The target was the flagellar protein FlgN from Nitrospirota.

Target sequence: MDGQVPIVNASISLEQLPLILARESAHCDLLAQNIVQERDAIKRMALGDFLSINQSRISILESLHQLKDELDLLLDDLAHTYQVPLSNRTLTDILHRVQSPQAEVILAQYERLAEKVRAVKQDIAVNQVLIHSVQSFLVRALESHRQALPEGDLYSESGSRQQQHVPAAVIRRRG

Starting minibinder, 72 residues: MSDDLIEDIIEADLEYTKRILKLILKIIDEIIEILKSDKNPDSPETRELLDELLTIKGIIKKILEKIKKKLR

Structure prediction before any mutation:
Amino acid sequence: MDGQVPIVNASISLEQLPLILARESAHCDLLAQNIVQERDAIKRMALGDFLSINQSRISILESLHQLKDELDLLLDDLAHTYQVPLSNRTLTDILHRVQSPQAEVILAQYERLAEKVRAVKQDIAVNQVLIHSVQSFLVRALESHRQALPEGDLYSESGSRQQQHVPAAVIRRRG
Amino acid sequence: MSDDLIEDIIEADLEYTKRILKLILKIIDEIIEILKSDKNPDSPETRELLDELLTIKGIIKKILEKIKKKLR
Repeated sequence: MDGQVPIVNASISLEQLPLILARESAHCDLLAQNIVQERDAIKRMALGDFLSINQSRISILESLHQLKDELDLLLDDLAHTYQVPLSNRTLTDILHRVQSPQAEVILAQYERLAEKVRAVKQDIAVNQVLIHSVQSFLVRALESHRQALPEGDLYSESGSRQQQHVPAAVIRRRG
Repeated sequence: MSDDLIEDIIEADLEYTKRILKLILKIIDEIIEILKSDKNPDSPETRELLDELLTIKGIIKKILEKIKKKLR
């Protein structure tokens, strides 16, 4: 019973692999949602929301890092069981050595995860293009603030000065 | 040895996040300098905006520090 059954350990690792990959996929969905929310916050010039969204993304990335570590442990177990060379220890290399219907299902699952990862990376690239819009809007908002402070009171209708929160409005103005 | 797929997306997201936050921090610093050079730098409205920007700057710096620690 004691430790001379590598096949038993490999069976446990093969059972756990699809669960880890599913959790990685779910966290990639959270990343995709986060990136879309960031895009919206940038367009609205909502800097407070933008910062909160970035803090949330760090938490998602922390979880993905932990899942990656768990995956590596499972892959190490399988690589030792199937005597995979250290130079050829990708998930794909290891599972090709396993040669079971279970391994084929996991490989297909991994391919779907890879497509999802590529889609998230494309969403990041879209947001990188929008960063210049954030810079432009902040500069224009500040120029409006300079002109509005002492002279903005002269534009007041009906004397509603307390309703003109120029510093906050400048930060929250759309570009 | 390891699955590069997840590590690649983590690294890409952290680098993107770091880059955009550093750019926003730079823009905030430029705005702060403009406000300090304003015609009425001691006005309550200017002081309130300056305080808000310094608070946002502090939040960004905390996020950047968190990113640096997680990459260890």

All structures, and all judgments of whether a swap strengthened, weakened or maintained binding, were computed rather than measured.

The first step, I10E, decreased predicted affinity. In the starting design, Ile10 on binder helix 1 rested against target Leu64 and His65. With glutamate there, the binder could not be placed reliably, perhaps because a carboxylate is costly to bury beside leucine. The starting design remained the baseline.

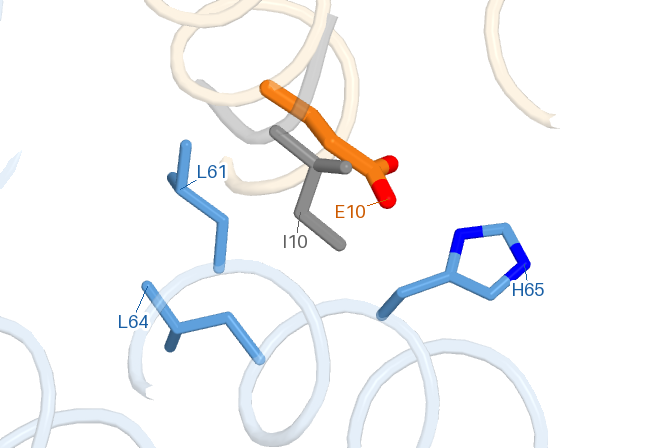
I10E is shown with the old side chain in gray, the new one in orange and target Leu61, Leu64 and His65 in blue. Dashes in these pictures mark polar contacts in a single prediction; only those that persist from model to model count as bonds in the text.

E45R+L53E, on helix 2, came out behind in the prediction and was dropped. Binder Glu45 had lain against target Leu149, whereas Arg45 only grazed Pro150, and binder position 53 lost its faint contact with target Ile171. The binder shifted, and its Asp3 lost a hydrogen bond to target Tyr110 while other contacts formed. Neither swap could be blamed alone.

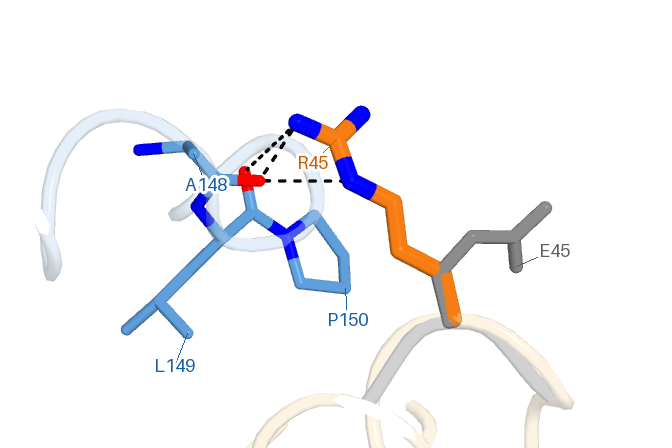
E45R is shown near target Ala148, Leu149 and Pro150, with the old binder overlaid on the new pose.

With I10T+R19F, the design was predicted to bind far worse, and the baseline stood. No dependable binding geometry emerged. Binder Arg19 had only brushed target Gln128, while Ile10 had been seated against Leu64 and His65. The result fitted a need for a hydrophobic residue at position 10, although Phe19 may have contributed.

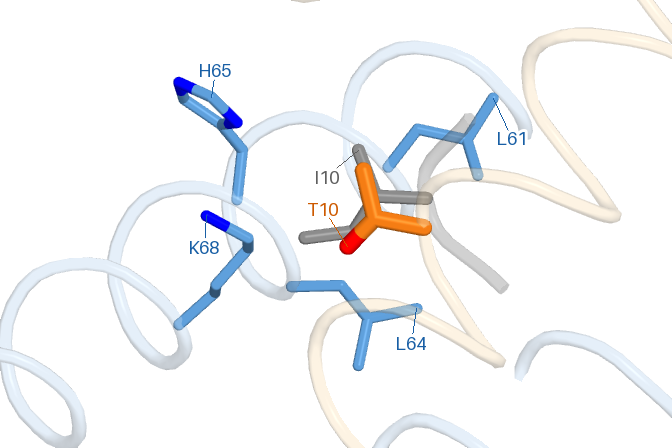
I10T is shown with target Leu61, Leu64, His65 and Lys68.

L53V+I63M improved the modelled interface and became the baseline. On binder helix 2, Ile63 had contacted target Gln55, and Met63 reached both Gln55 and Ile58. Binder Thr17 also met Ile58, while Val53 made no consistent contact. The longer, flexible methionine plausibly fitted this surface better, but its effect was not separated from that of valine.

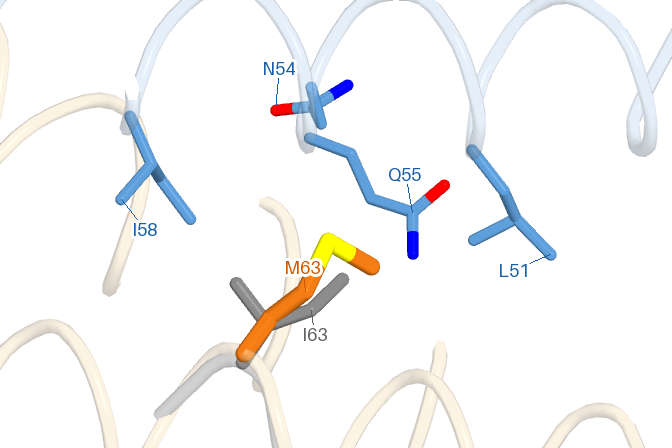
I63M is shown with target Leu51, Asn54, Gln55 and Ile58.

After I6E+Y16D, predicted affinity decreased sharply, and the pair was discarded. Binder Ile6 had leaned on target Leu64 and Lys68. Binder Tyr16 had hydrogen-bonded to target Glu38 and lain among Arg57, Asn127, Gln128 and Ile131. The variant could not be positioned with confidence. Both swaps removed nonpolar surface from helix 1, and an aspartate near Glu38 might also have been repelled.

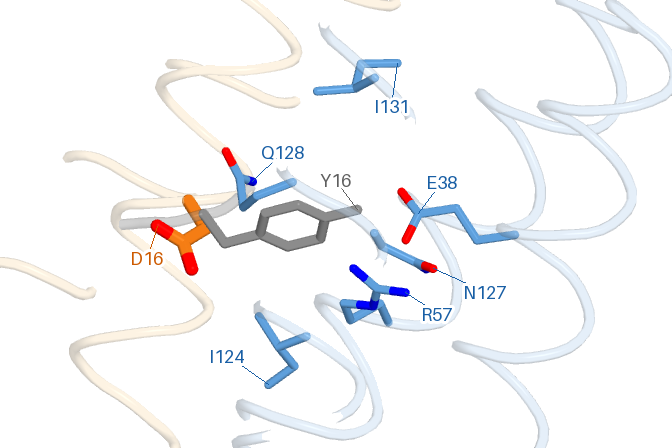
Y16D is shown with target Glu38, Arg57, Ile124, Asn127, Gln128 and Ile131.

D38F+E52D left predicted affinity about the same and was not kept. In the binder's loop, Phe38 lay against target Leu149 and Glu151, where aspartate had only skimmed Leu149. On helix 2, Asp52 made a glancing contact with target His145 that glutamate had lacked. These additions may have been too peripheral to matter.

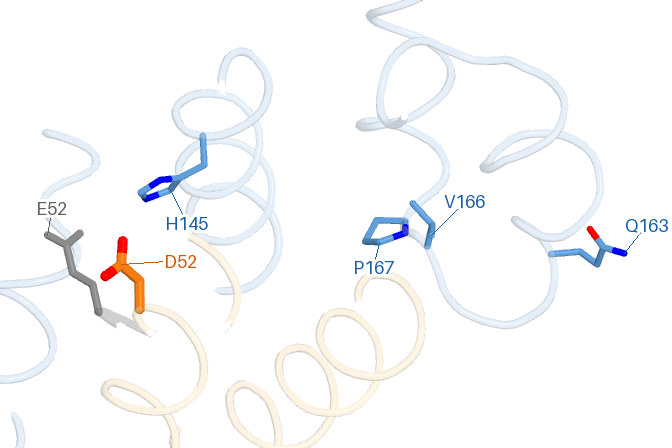
E52D is shown with target His145, Gln163, Val166 and Pro167.

The next step, S2N, came out level in the prediction, so the baseline held. At the start of binder helix 1, Ser2 had made marginal contact with target Thr90, and Asn2 was similarly tenuous against Tyr110. Exchanging small polar residues at such a loosely engaged position seemed to matter little.

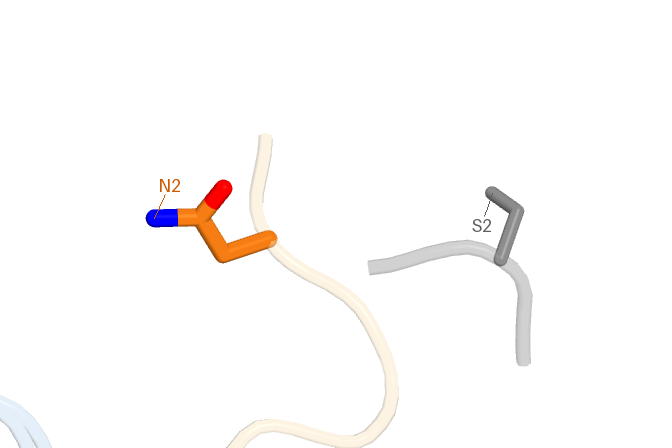
S2N is shown with the old binder overlaid on the new pose and no target residue near enough to draw.

L23Q+M63E was predicted to destabilize the complex greatly and was rejected. Binder Glu63 hydrogen-bonded to target Gln55 but gave up methionine's contact with Ile58, while binder position 23 moved from target Gln135 to Ile131. The binder's placement changed, and its Thr17 lost both a hydrogen bond to target Arg57 and contact with Ile58. The new hydrogen bond apparently could not compensate for making two hydrophobic positions polar.

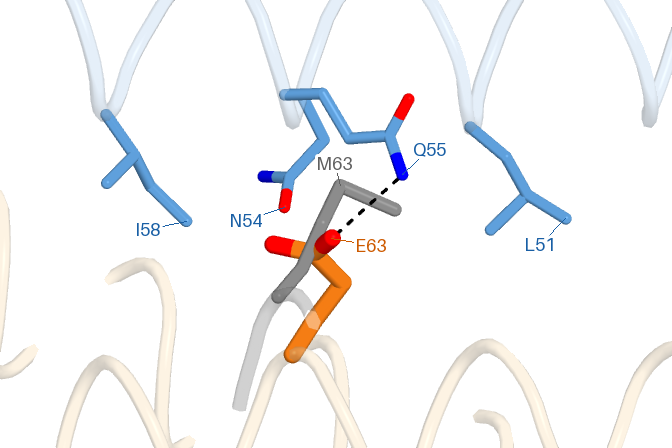
M63E is shown with target Leu51, Asn54, Gln55 and Ile58.

R47Q made no appreciable difference to predicted binding and was not carried forward. Neither arginine nor glutamine at this helix 2 position engaged the target consistently, which probably explains why the charge was dispensable.

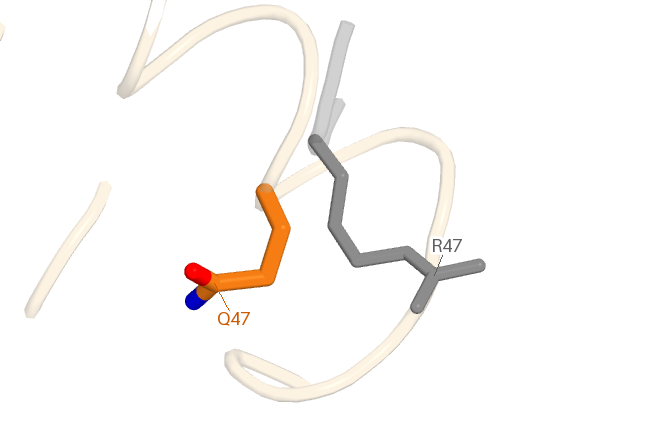
R47Q is shown with no target residue near enough to draw.

With D13A, predicted affinity increased, giving a new baseline. Asp13, midway along binder helix 1, had formed a salt bridge with target Arg57 while also touching Leu61 and Ile124. Ala13 gave up that bridge and nestled against target Leu31 and Leu61, and binder Leu5 and Ile9 gained contacts. Burying a carboxylate among these hydrophobic residues had probably cost more than the salt bridge returned.

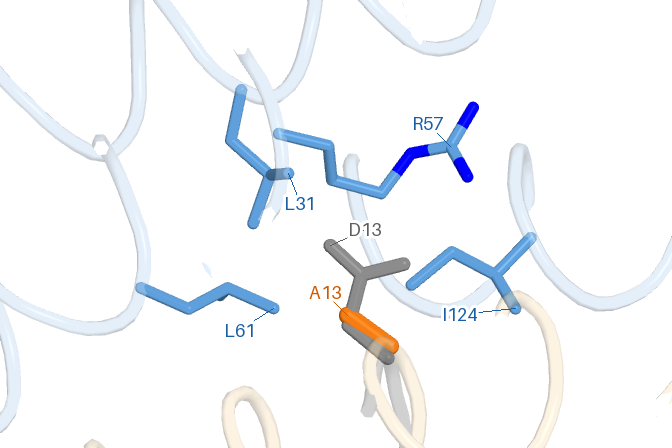
D13A is shown with target Leu31, Arg57, Leu61 and Ile124.

The L5Y variant was predicted to bind about as well as the baseline, and leucine stayed. Binder Leu5 had covered target Tyr110, Leu113, Ala114 and Val117, and tyrosine retained all but Leu113. This patch seemed to accommodate an aromatic ring without rewarding the extra bulk.

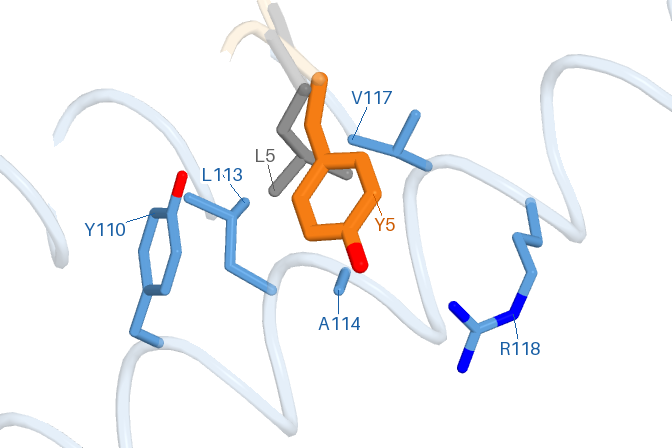
L5Y is shown with target Tyr110, Leu113, Ala114, Val117 and Arg118.

Under S2A+I9K, the modelled interface deteriorated severely, and neither swap was kept. Binder Ile9 had sat against target Leu31, Val120 and Lys121. In the shifted complex, Lys9 left Leu31 and Val120 for Val117 and brought its positive charge close to Lys121. Binder Ala2 touched target Leu75 and Thr90 but lacked Ser2's backbone hydrogen bond to Tyr110. Repulsion and lost hydrophobic packing were likely causes, though the swaps were not tested separately.

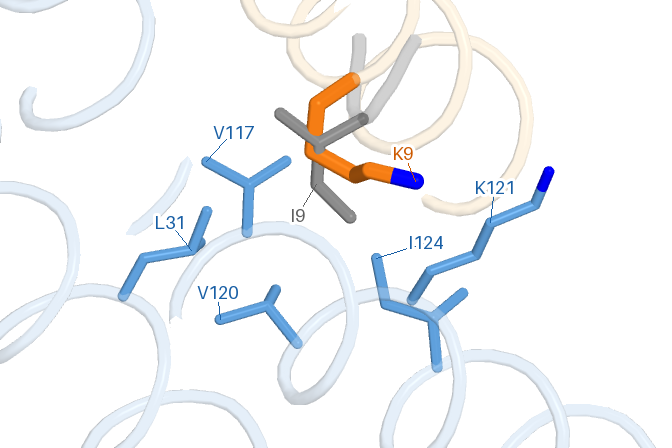
I9K is shown with target Leu31, Val117, Val120, Lys121 and Ile124.

S2N+K66R came out ahead in the prediction and became the baseline. On binder helix 2, Arg66 preserved lysine's contact with target Ile58 and salt bridge to Glu62, and added packing against Glu62 and a hydrogen bond to Ser59. Binder Asn2 kept the backbone hydrogen bond to target Tyr110. Elsewhere, binder Arg19 hydrogen-bonded to target Gln128, and binder Leu71 met target Leu61 and His65. Since S2N alone had been neutral, albeit on an earlier baseline, arginine's broad hydrogen-bonding group was the likelier source of the gain.

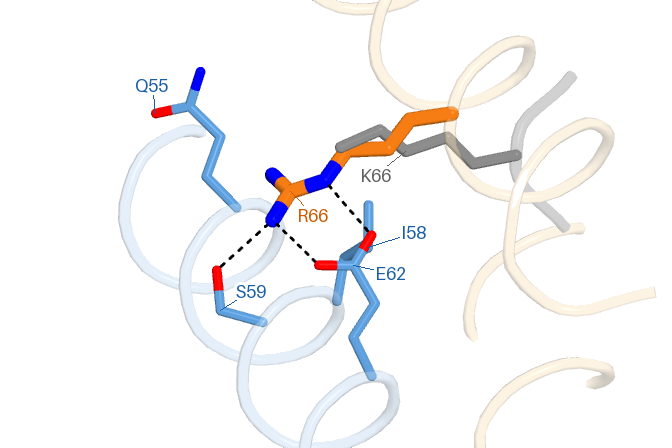
K66R is shown with target Gln55, Ile58, Ser59 and Glu62.

Predicted affinity held roughly steady with L23I+K70I, which was not adopted. Binder Ile23 added target Ile131 to leucine's contact with Gln135, and binder Ile70 settled against target Glu62 and His65, which lysine had scarcely reached. However, binder Tyr16 lost contact with target Ile35 and Ile131, and binder Arg19 lost its bond to Gln128, so gains and losses may have cancelled.

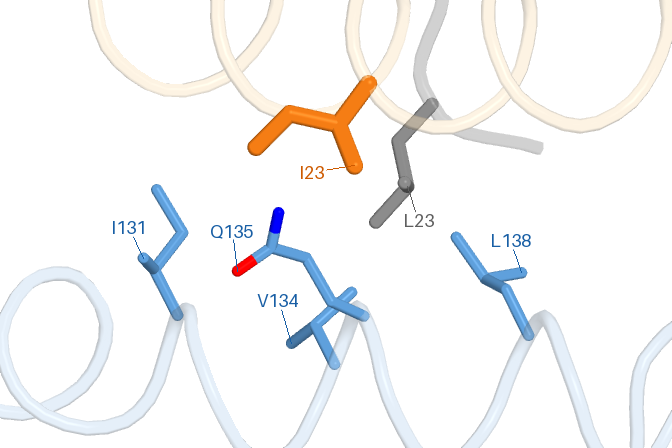
L23I is shown with target Ile131, Val134, Gln135 and Leu138.

I24L was essentially neutral in the prediction and left the baseline in place. On binder helix 1, both isomers contacted target Phe50. Leucine also reached target Leu138, while binder Tyr16 lost contact with target Ile131. Either hydrophobic shape appeared to suit the site.

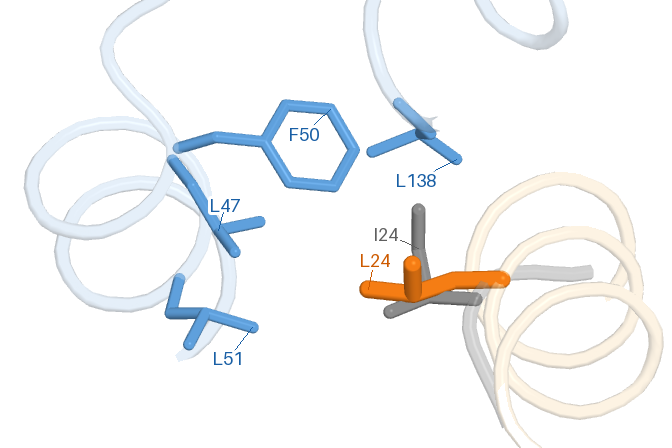
I24L is shown with target Leu47, Phe50, Leu51 and Leu138.

The best design overall carried S2N+D13A+L53V+I63M+K66R. It was predicted to bind far better than the starting design, and its interface was modelled with confidence.

Final sequence: MNDDLIEDIIEAALEYTKRILKLILKIIDEIIEILKSDKNPDSPETRELLDEVLTIKGIIKKMLERIKKKLR

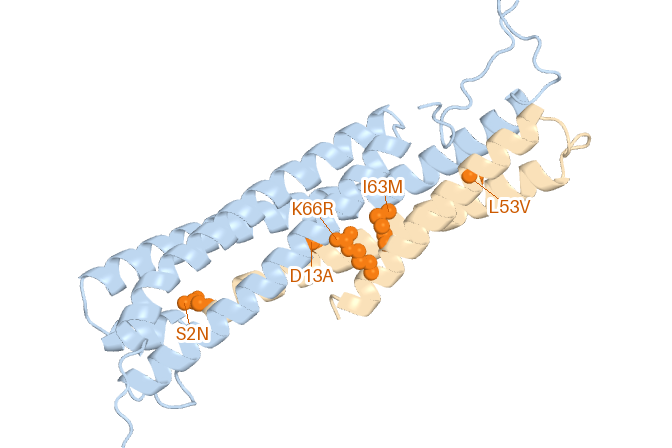
The whole final complex is shown with the target in pale blue, the binder in pale orange and side chains that differ from the start as orange spheres.

Against FlgN, the predictions favored a largely hydrophobic face on binder helix 1. Leu5, Ile6, Ile9 and Ile10 covered a target surface including Leu31, Leu64, Val117 and Val120, and position 13 did better with a small nonpolar residue than with a salt-bridging aspartate. Binder Tyr16 combined aromatic packing with hydrogen bonds to target Glu38 and Asn127, binder Thr17 bonded to target Arg57, and aliphatic residues at binder positions 20, 21 and 24 gathered around target Phe50. On helix 2, the favored designs had methionine at 63 against target Ile58 and arginine at 66 beside target Ser59 and Glu62, although each arrived with another swap.

The predictions disfavored charged or polar replacements on the binder's hydrophobic face, directly for glutamate at position 10 and within paired swaps at 6, 9, 23 and 63. They likewise disfavored the pair that replaced Tyr16 with aspartate. Exchanges among bulky, mostly nonpolar residues at 5, 23 and 24 were tolerated, but neither these nor added peripheral contacts at 38 and 70 brought a predicted gain.